Shaping a minibinder for a LuxR-related regulator

How can a small helical protein cover a surface where greasy side chains lie among arginines, glutamates and exposed backbone? It must bury the hydrophobic parts without depriving the polar groups of partners. That is the problem posed by this site on a LuxR C-terminal-related transcriptional regulator from Streptosporangiales.

Target sequence: MNNRPTVAVVDRCSLYAQSVAAWLRQLGLAATGHHDVSDGVDWNGYDVVVMNVAYPGSAGLVARLAASGGPATIVVGSGERHESVVRCLQAGAAGFVSATESIDSLAAAITETARRGSLGGRRLTSRQTQVLALIAAGRSNREIAVRLGIRLHTVKNHVHAILEKLEAGSRAEAAARFVGAAGLARTAAWSHR

Starting binder: MDEKEEAARIVVKQMKKTLGISEEDPSDSDIMKLINFAVSLHRDGIIDREMYNRVLNVISGKS

Predicted complex (target, then binder):
Amino acid sequence: MNNRPTVAVVDRCSLYAQSVAAWLRQLGLAATGHHDVSDGVDWNGYDVVVMNVAYPGSAGLVARLAASGGPATIVVGSGERHESVVRCLQAGAAGFVSATESIDSLAAAITETARRGSLGGRRLTSRQTQVLALIAAGRSNREIAVRLGIRLHTVKNHVHAILEKLEAGSRAEAAARFVGAAGLARTAAWSHR
Amino acid sequence: MDEKEEAARIVVKQMKKTLGISEEDPSDSDIMKLINFAVSLHRDGIIDREMYNRVLNVISGKS
């Protein structure tokens, strides 16, 4: 493996930025702390940016990095700042880590972000997402058709497309993909590995 | 309410059910769990960017 992610840690508090970077370095990442990015940073030197959501202009910086094809951004914040976290995510941040999580969790998020890049495979349409959510709720195709006000044939076509797009072998596997995205099973599997 | 917003509300309702979060007055911790769920759905290719943005708006109370 030649993927040692290079990481910028951005936080207005210099002690925090430097300490987080040092801990990430102990975990094998090439991390550098930045408490002030106003003089410009060569963002092309980084695979991932870890951004405290409280950094002034954080959503604007996230948007600029996303638009220029720069490094992926993970935002760090707490529950009382959830609106700011949402703004950064909508601006193009790749993910979010709660400020209450461990440094190991942050390192895992950085590593996964660096591996995946910015885009996954094909995505479900809004209608297909509704259908998948109802599959995960245990609804039959007939119940889905009634609920959404569409023909049974149309539901069957959506289910087929969902299975194809998710590369799921069955409707139960597709439902498991929705449930697994909740993090309960993924977090446990991640902990064991 | 338009069809796309209705779709996002259906998705969030199921997300809350999956996480065991009540429909009313979710805590800040519950809101963060829902945000993480939405991020995972988007990273895993389950929802597209438009649905992602709408789901995030519903979770945060901005419709």
């Amino acid at each position: 493996m030649n993927n040692r992610p290079t990481v910028a840690v951005v936080d207005r508090c210099s002690l925090y930025a430097q300490s987080v970077a040092a801990w990430l370095r102990q975990l094998g990442l090439a991390a550098t702390g930045h408490h002030d990015v106003s003089d410009g940073v060569d963002w092309n030197g980084y695979d991932v940016v870890v951004m405290n959501v409280a950094y002034p202009g954080s959503a604007g910086l996230v948007a600029r990095l996303a638009a220029s094809g720069g490094p992926a951004t993970i935002v760090v914040g707490s529950g009382e700042r959830h609106e700011s976290v949402v703004r950064c995510l909508q601006a193009g941040a790749a993910g979010f880590v709660s400020a209450t999580e461990s440094i190991d969790s942050l390192a895992a998020a950085i590593t996964e972000t660096a591996r995946r890049g910015s885009l996954g495979g094909r995505r479900l349409t809004s209608r297909q997402t509704q259908v998948l959510a109802l599959i995960a709720a245990g609804r039959s195709n007939r119940e889905i058709a009634v609920r959404l006000g569409i023909r049974l044939h149309t539901v069957k076509n959506h289910v087929h497309a969902i299975l194809e797009k998710l590369e799921a072998g069955s409707r139960a596997e597709a439902a498991a993909r929705f449930v697994g995205a909740a993090g309960l099973a993924r977090t446990a599997a991640w902990s064991h590995r | 309410m338009d069809e796309k917003e209705e779709a996002a509300r259906i998705v969030v309702k199921q997300m809350k059910k999956t996480l065991g979060i009540s429909e009313e007055d979710p805590s800040d911790s519950d809101i963060m769990k829902l945000i993480n769920f939405a991020v995972s759905l988007h990273r895993d290719g389950i929802i597209d960017r438009e649905m992602y943005n709408r789901v995030l708006n519903v979770i945060s109370g901005k419709s």

Every structure here, and every gain, loss or tie, is a computed estimate rather than a measurement. The binder has three helices and 63 residues, so all higher residue numbers below belong to the target. Each candidate is compared with the parent sequence, the best design up to that point.

Candidate 1. What happens when A7S and V11A in the first helix join H42R in the second and Y52L in the third? Prediction: computed binding goes down. The shortened side chain at 11 leaves target Thr129, and Ser7 loses alanine's contact with Gln130. Binder His42 has a backbone hydrogen bond to Arg123, whereas Arg42 only brings a like charge near it. Any of these losses could contribute.

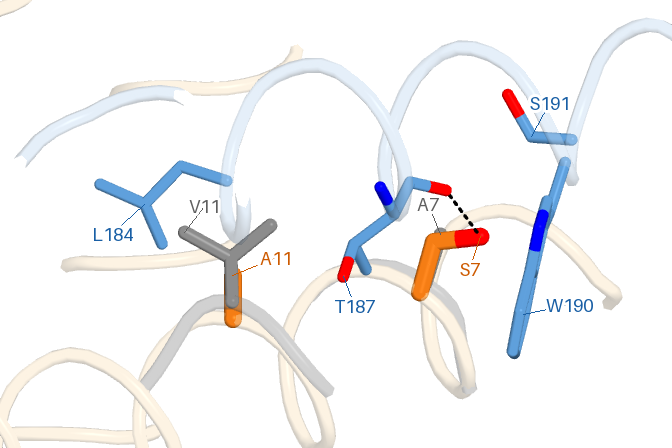
A7S and V11A with target Leu184, Thr187 and Trp190, the old binder overlaid on the new pose; old side chains are gray, new ones orange and target residues blue. The close-ups each come from a single predicted structure, whose polar contacts are dashed; only those that persist from model to model count as bonds in the text.

Candidate 2. How does the binder fare with D28E, M32A, D48Y and Y52M? Prediction: it scores below the parent sequence. Met32, in the second helix, spans target Gly79, His82 and Phe96, but alanine reaches only Phe96. Glu28 approaches the similarly charged Glu80, while Tyr48 keeps the contact with Arg123. Thinner packing is a plausible cause.

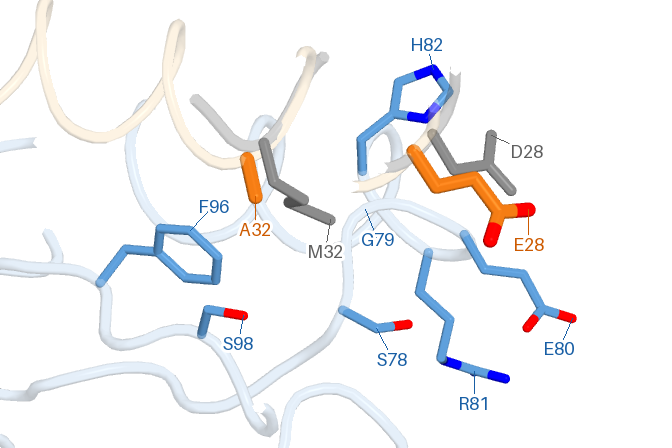
M32A and D28E beside target Gly79, Glu80, His82 and Phe96.

Candidate 3. Do F37L, L41M and R43K in the second helix, with D48L in the following loop, help or hurt? Prediction: they are expected to hurt. Binder Phe37 covers Phe178, Ala181 and Ala182, of which leucine retains only Ala182. Met41 also gives up Ala181, and Lys43 lacks the backbone hydrogen bond to Arg116. The helix appears less snugly seated.

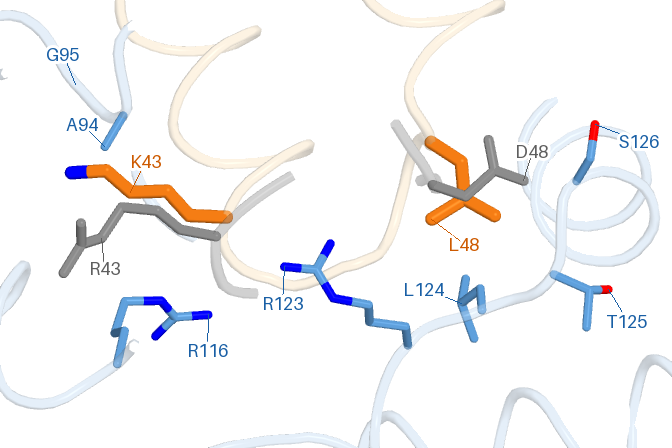
R43K and D48L near target Ala94, Arg116 and Arg123.

Candidate 4. What comes of adding two acids, T18E in the first helix and N57D in the third? Prediction: computed binding is about the same. Position 18 trades contact with target Val179 for contact with Phe178 and a backbone hydrogen bond to Arg186. Asp57 bonds to Gln90 just as asparagine does. The starting binder remains the parent sequence.

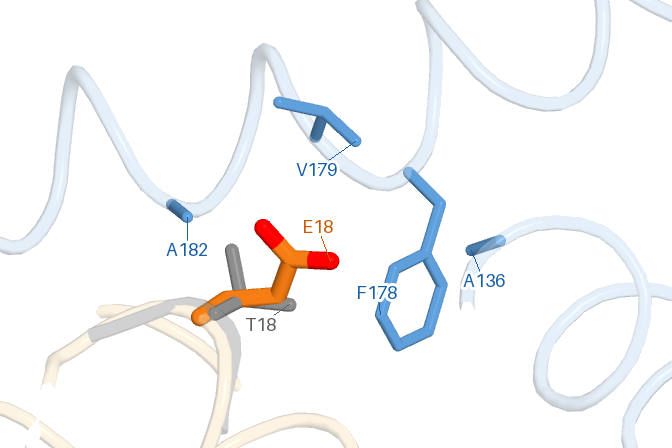
T18E with target Phe178, Val179 and Ala182.

Candidate 5. Where do D28E, N36R, S40R and the loop mutation I46L leave the design? Prediction: it is expected to be a stronger binder. Arg36 stays against target Phe96 and adds a salt bridge to Glu101. Arg40 hydrogen-bonds to the backbone of Ala182 in place of Ala181, and Glu28 to that of Glu80. Leu46 keeps isoleucine's contacts and also reaches Leu132 and Leu166, suggesting a better hydrophobic fit. The credit cannot be divided, and all four mutations carry forward.

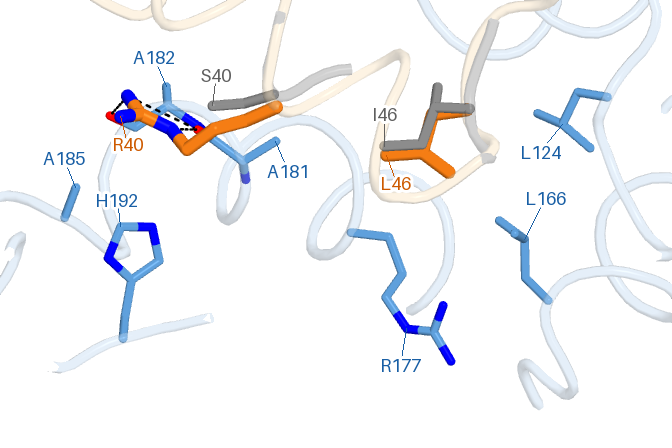
I46L and S40R among target Leu166, Arg177, Ala181 and Ala182.

Candidate 6. What is the effect of A7L, R36K, F37H and L56M, spread over all three helices? Prediction: the candidate roughly ties with the parent sequence, which stays. Lys36 preserves the Glu101 salt bridge, and Met56 touches the same residues as leucine. His37 exchanges phenylalanine's broad packing for target Gly180, while Leu7 gains Leu134. The binder shifts, bringing other residues against Phe178, perhaps in compensation.

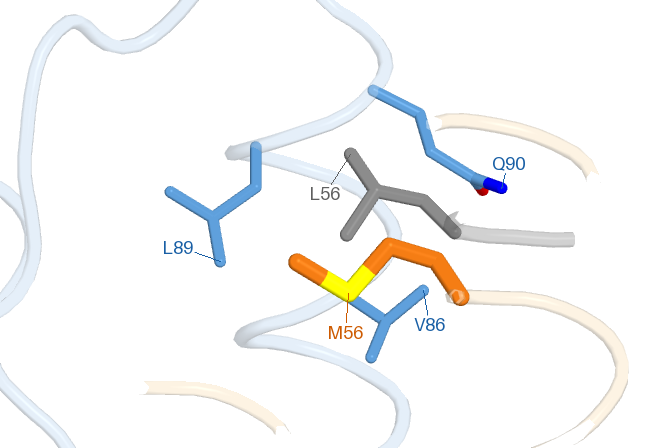
L56M against target Val86, Leu89 and Gln90.

Candidate 7. How do E6R, R40Y, E50Y and Y52L compare? Prediction: this design is less likely to bind, by the model. Tyr40 lies against target Ala181, Leu184 and Ala185 but forfeits arginine's hydrogen bond to the Ala182 backbone. The other three new side chains find no lasting partner on the target, so any effect they have is probably indirect.

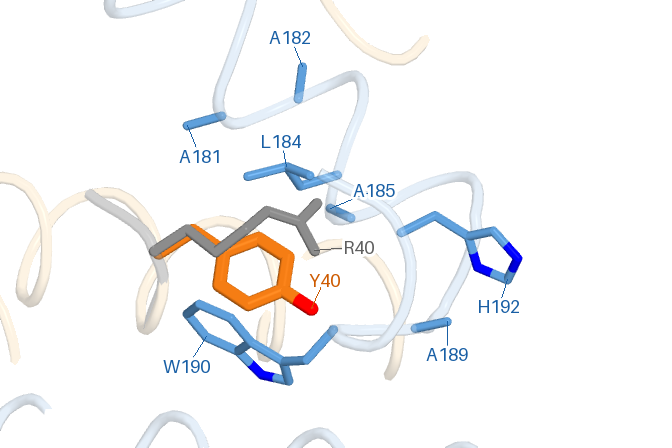
R40Y beside target Ala181, Ala182, Leu184 and Ala185.

Candidate 8. What follows from the charge reversal R43E, paired with E50H? Prediction: computed binding falls. Glu43 replaces a like-charge encounter with target Arg116 by a salt bridge, which looks favorable, and position 50 stays off the interface. Binder Glu28 does lose its hydrogen bond to Glu80, but the contacts do not readily explain the result.

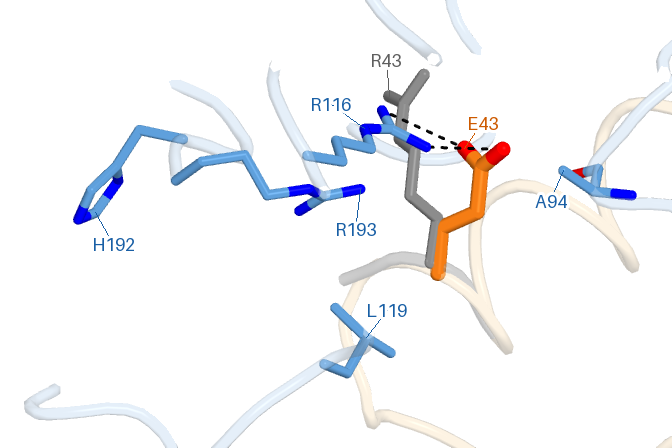
R43E near target Ala94, Arg116 and Leu119.

Candidate 9. What do T18E and N57D do in the current parent sequence? Prediction: they are expected to help, and both are kept. Glu18 again meets target Phe178 and bonds through its backbone to Arg186, while Asp57 holds Gln90. This time binder Arg36 also bonds to the Ala185 backbone, and Arg40 pairs with Glu112. Candidate 4 has neither arginine, which may explain why identical mutations fare differently.

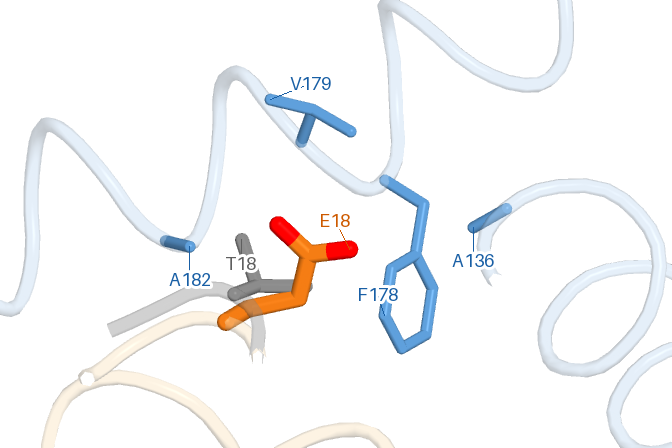
T18E with target Ala136, Phe178, Val179 and Ala182.

Candidate 10. How does rearranging charge through E18R, E28R, R40Q and R43D play out? Prediction: the candidate scores far below the parent sequence. Arg18 and Gln40 lose steady contact with the target. In the parent sequence, Arg43 now pairs with Glu112 and hydrogen-bonds to Ala94, Thr113 and Arg116; aspartate offers only a salt bridge to Arg116. Removing both binder partners of Glu112 is likely part of the cost.

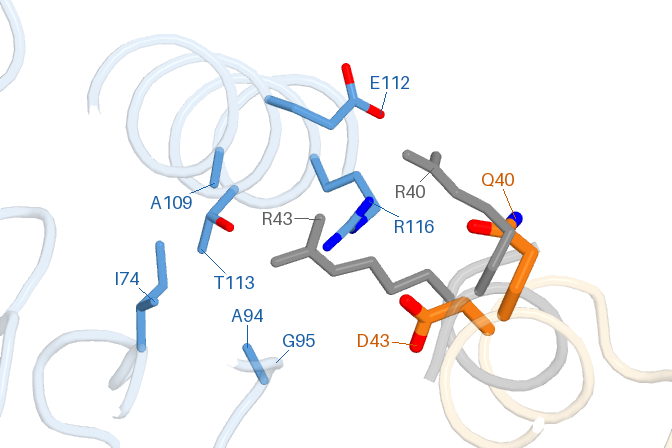
R43D and R40Q facing target Ala94, Glu112, Thr113 and Arg116.

Candidate 11. What about Q14L in the first helix and S29E in the second? Prediction: computed binding hardly moves, and neither is adopted. Binder Gln14 rests on Ala133, Ala136, Ala137 and Phe178, whereas leucine touches Ala133 and Leu134. Position 29 has no regular partner either way. New packing by Glu18 and Ser60 may offset the losses, which include salt bridges elsewhere.

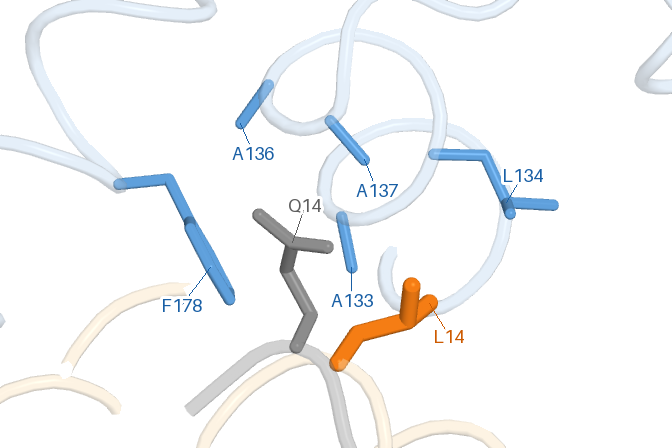
Q14L among target Ala133, Leu134, Ala137 and Phe178.

Candidate 12. How does the second helix respond to R36H and H42R? Prediction: the design is about as likely to bind as the parent sequence, which is retained. His36 still lies against target Phe96 and Ala185 but lacks arginine's salt bridge and hydrogen bond. Arg42 swaps hydrogen bonding with Arg123 for a nearby like charge. These polar contacts seem to matter less than their chemistry suggests.

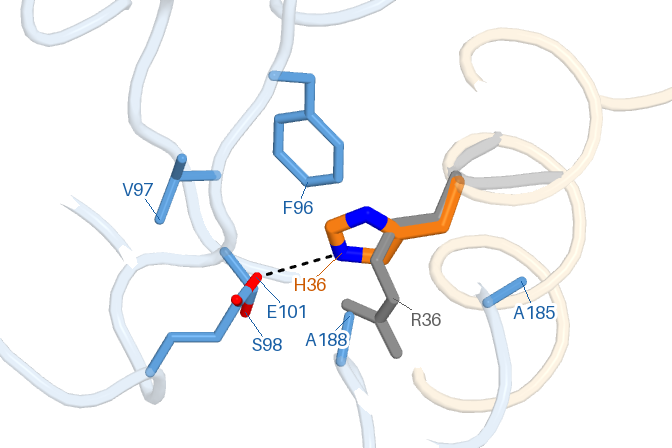
R36H beside target Phe96, Glu101 and Ala185.

Candidate 13. What if two arginines become asparagines, through R36N and R40N? Prediction: the candidate scores about level, leaving the parent sequence in place. Their salt bridges to target Glu101 and Glu112 disappear, yet Asn36 still touches Phe96 and Asn40 hydrogen-bonds to the Ala181 backbone. Shorter neutral side chains can apparently serve here.

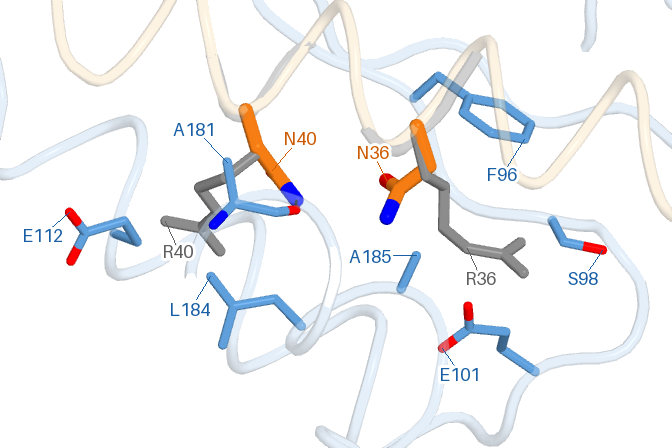
R36N and R40N with target Phe96, Glu101, Glu112 and Ala181.

Candidate 14. What results from M32S, F37I and R43Y, together with G45E in the loop? Prediction: a much weaker binder is expected. Ser32 keeps only target Phe96, and Ile37 only Ala182. Tyr43 touches Glu112 and bonds to its backbone but loses arginine's wider polar network. Glu45 loses glycine's backbone hydrogen bond with Leu124. Several parts of the interface thin at once, so no single mutation takes the blame.

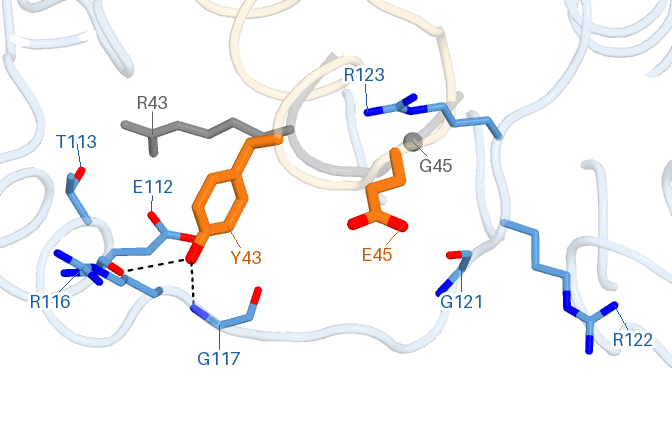
R43Y and G45E near target Glu112, Thr113, Arg116 and Arg123.

Candidate 15. Which way do A7I, E28D, R36Q and L46I move the design? Prediction: computed binding drops. Ile46 gains target Phe178 but no longer reaches Leu166, consistent with leucine's branching suiting this spot better. Gln36 gives up Glu101 and Ala185 while bonding to the Phe96 backbone. Asp28 remains near the charge of Glu80, and Ile7 simply keeps Gln130. Since position 36 tolerates other replacements, position 46 is a reasonable suspect.

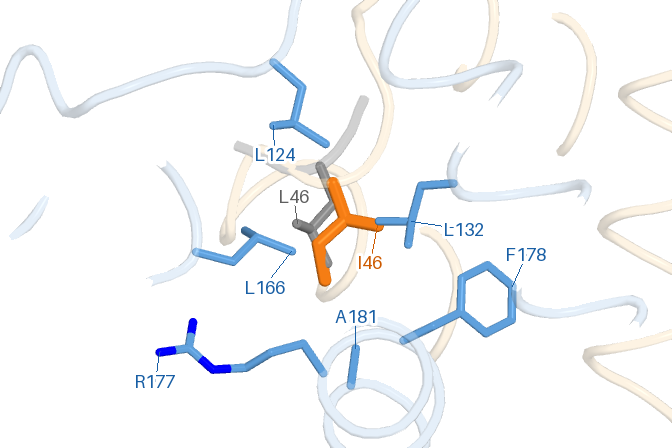
L46I among target Leu132, Leu166, Arg177 and Phe178.

Candidate 16. What do D2S, near the binder's amino terminus, and H42W bring? Prediction: the candidate scores above the parent sequence and replaces it. Trp42 keeps the backbone hydrogen bond to target Arg123 and trades histidine's side-chain bond for packing; a broad aromatic ring is a natural partner for arginine. Binder Asp48 gains a backbone hydrogen bond with Leu124. Ser2 has no persistent contact, so tryptophan is the likelier contributor, though it is not tested alone.

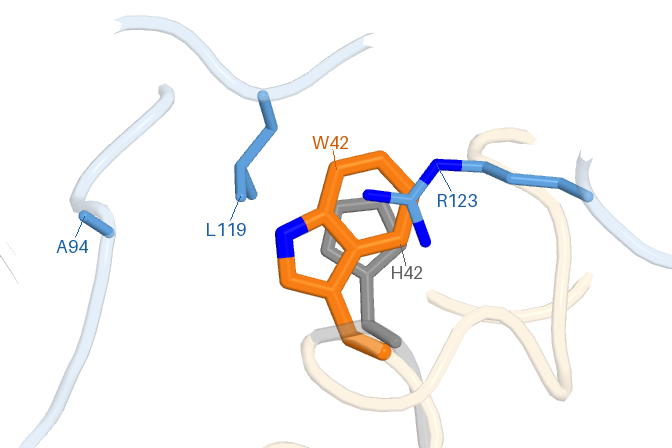
H42W with target Ala94, Leu119 and Arg123.

Candidate 17. How do L19Y, W42M, G45E and R49S affect the design? Prediction: it is far less likely to bind, by the model. Ser49 loses arginine's hydrogen bond to the target Leu89 backbone. Tyr19 bonds to Ala182 but leaves Arg186, and neighboring Glu18 loses its contacts. Met42 and Glu45 both keep their backbone hydrogen bonds, so any cost at 45 may instead reflect glycine's freedom to bend the loop.

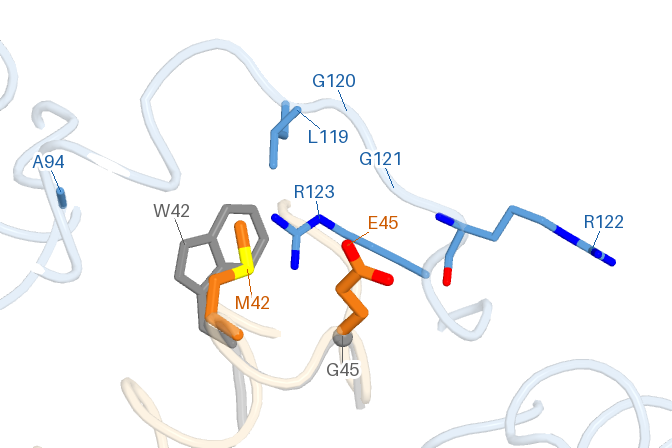
G45E and W42M beside target Leu119, Gly121, Arg122 and Arg123.

Candidate 18. What does added bulk from V11Y and S60L do? Prediction: computed binding is essentially unchanged, and neither mutation is kept. Tyr11 holds target Thr129 and exchanges Gln130 for Ala133 and Phe178. Leu60, in the third helix, settles against His82, Glu83 and Val86, which serine only grazes. Packing lost by binder Ile10, Gln14 and Met32 may cancel these gains.

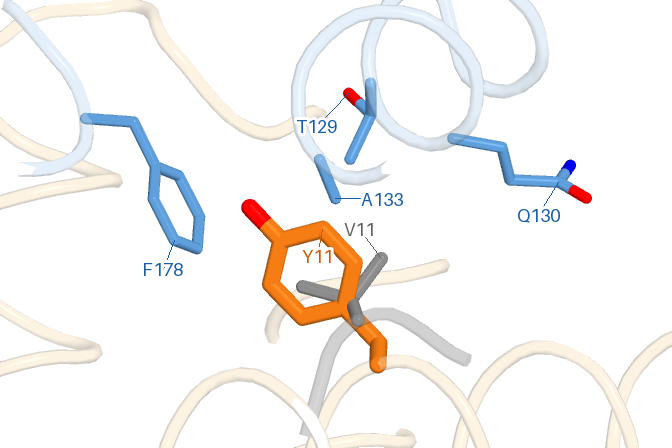
V11Y against target Thr129, Gln130, Ala133 and Phe178.

The best design overall is candidate 16, which carries D2S, T18E, D28E, N36R, S40R, H42W, I46L and N57D. It is predicted to be a far stronger binder than the starting design, and its interface is modelled with confidence.

Final binder: MSEKEEAARIVVKQMKKELGISEEDPSESDIMKLIRFAVRLWRDGLIDREMYNRVLDVISGKS

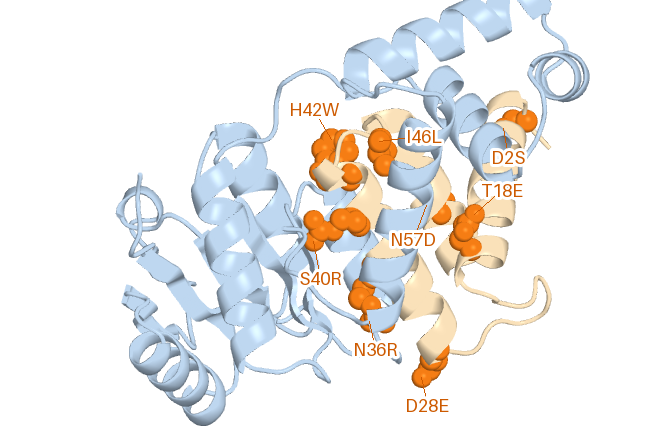
The whole final complex, with the target pale blue, the binder pale orange and side chains that differ from the start as orange spheres.

What does this target want? The predictions favor a second helix with substantial hydrophobic side chains: Met32 and Ile35 over target His82 and Phe96, and Phe37 and Leu41 against Phe178. The flanking helices extend the interface, with binder Gln14 and Glu18 on Phe178, and Leu56 and Asp57 at Gln90. Around the loop, they favor tryptophan at 42 against Arg123, arginine at 43 toward Glu112 and Thr113, glycine at 45 beside the Leu124 backbone, and leucine at 46 reaching Leu132 and Leu166. Binder positions 36 and 40 are more forgiving, accepting asparagines about as well as arginines.

The predictions argue against shrinking Met32, replacing Arg43, putting glutamate at 45, or using leucine or isoleucine at 37. Replacing Tyr52 also accompanies poorer results, despite its scant contact. Each warning rests on mutations made in groups. An extra salt bridge or more bulk does not guarantee a computed gain, and mutations that are neutral in one parent sequence can be worth trying again in another.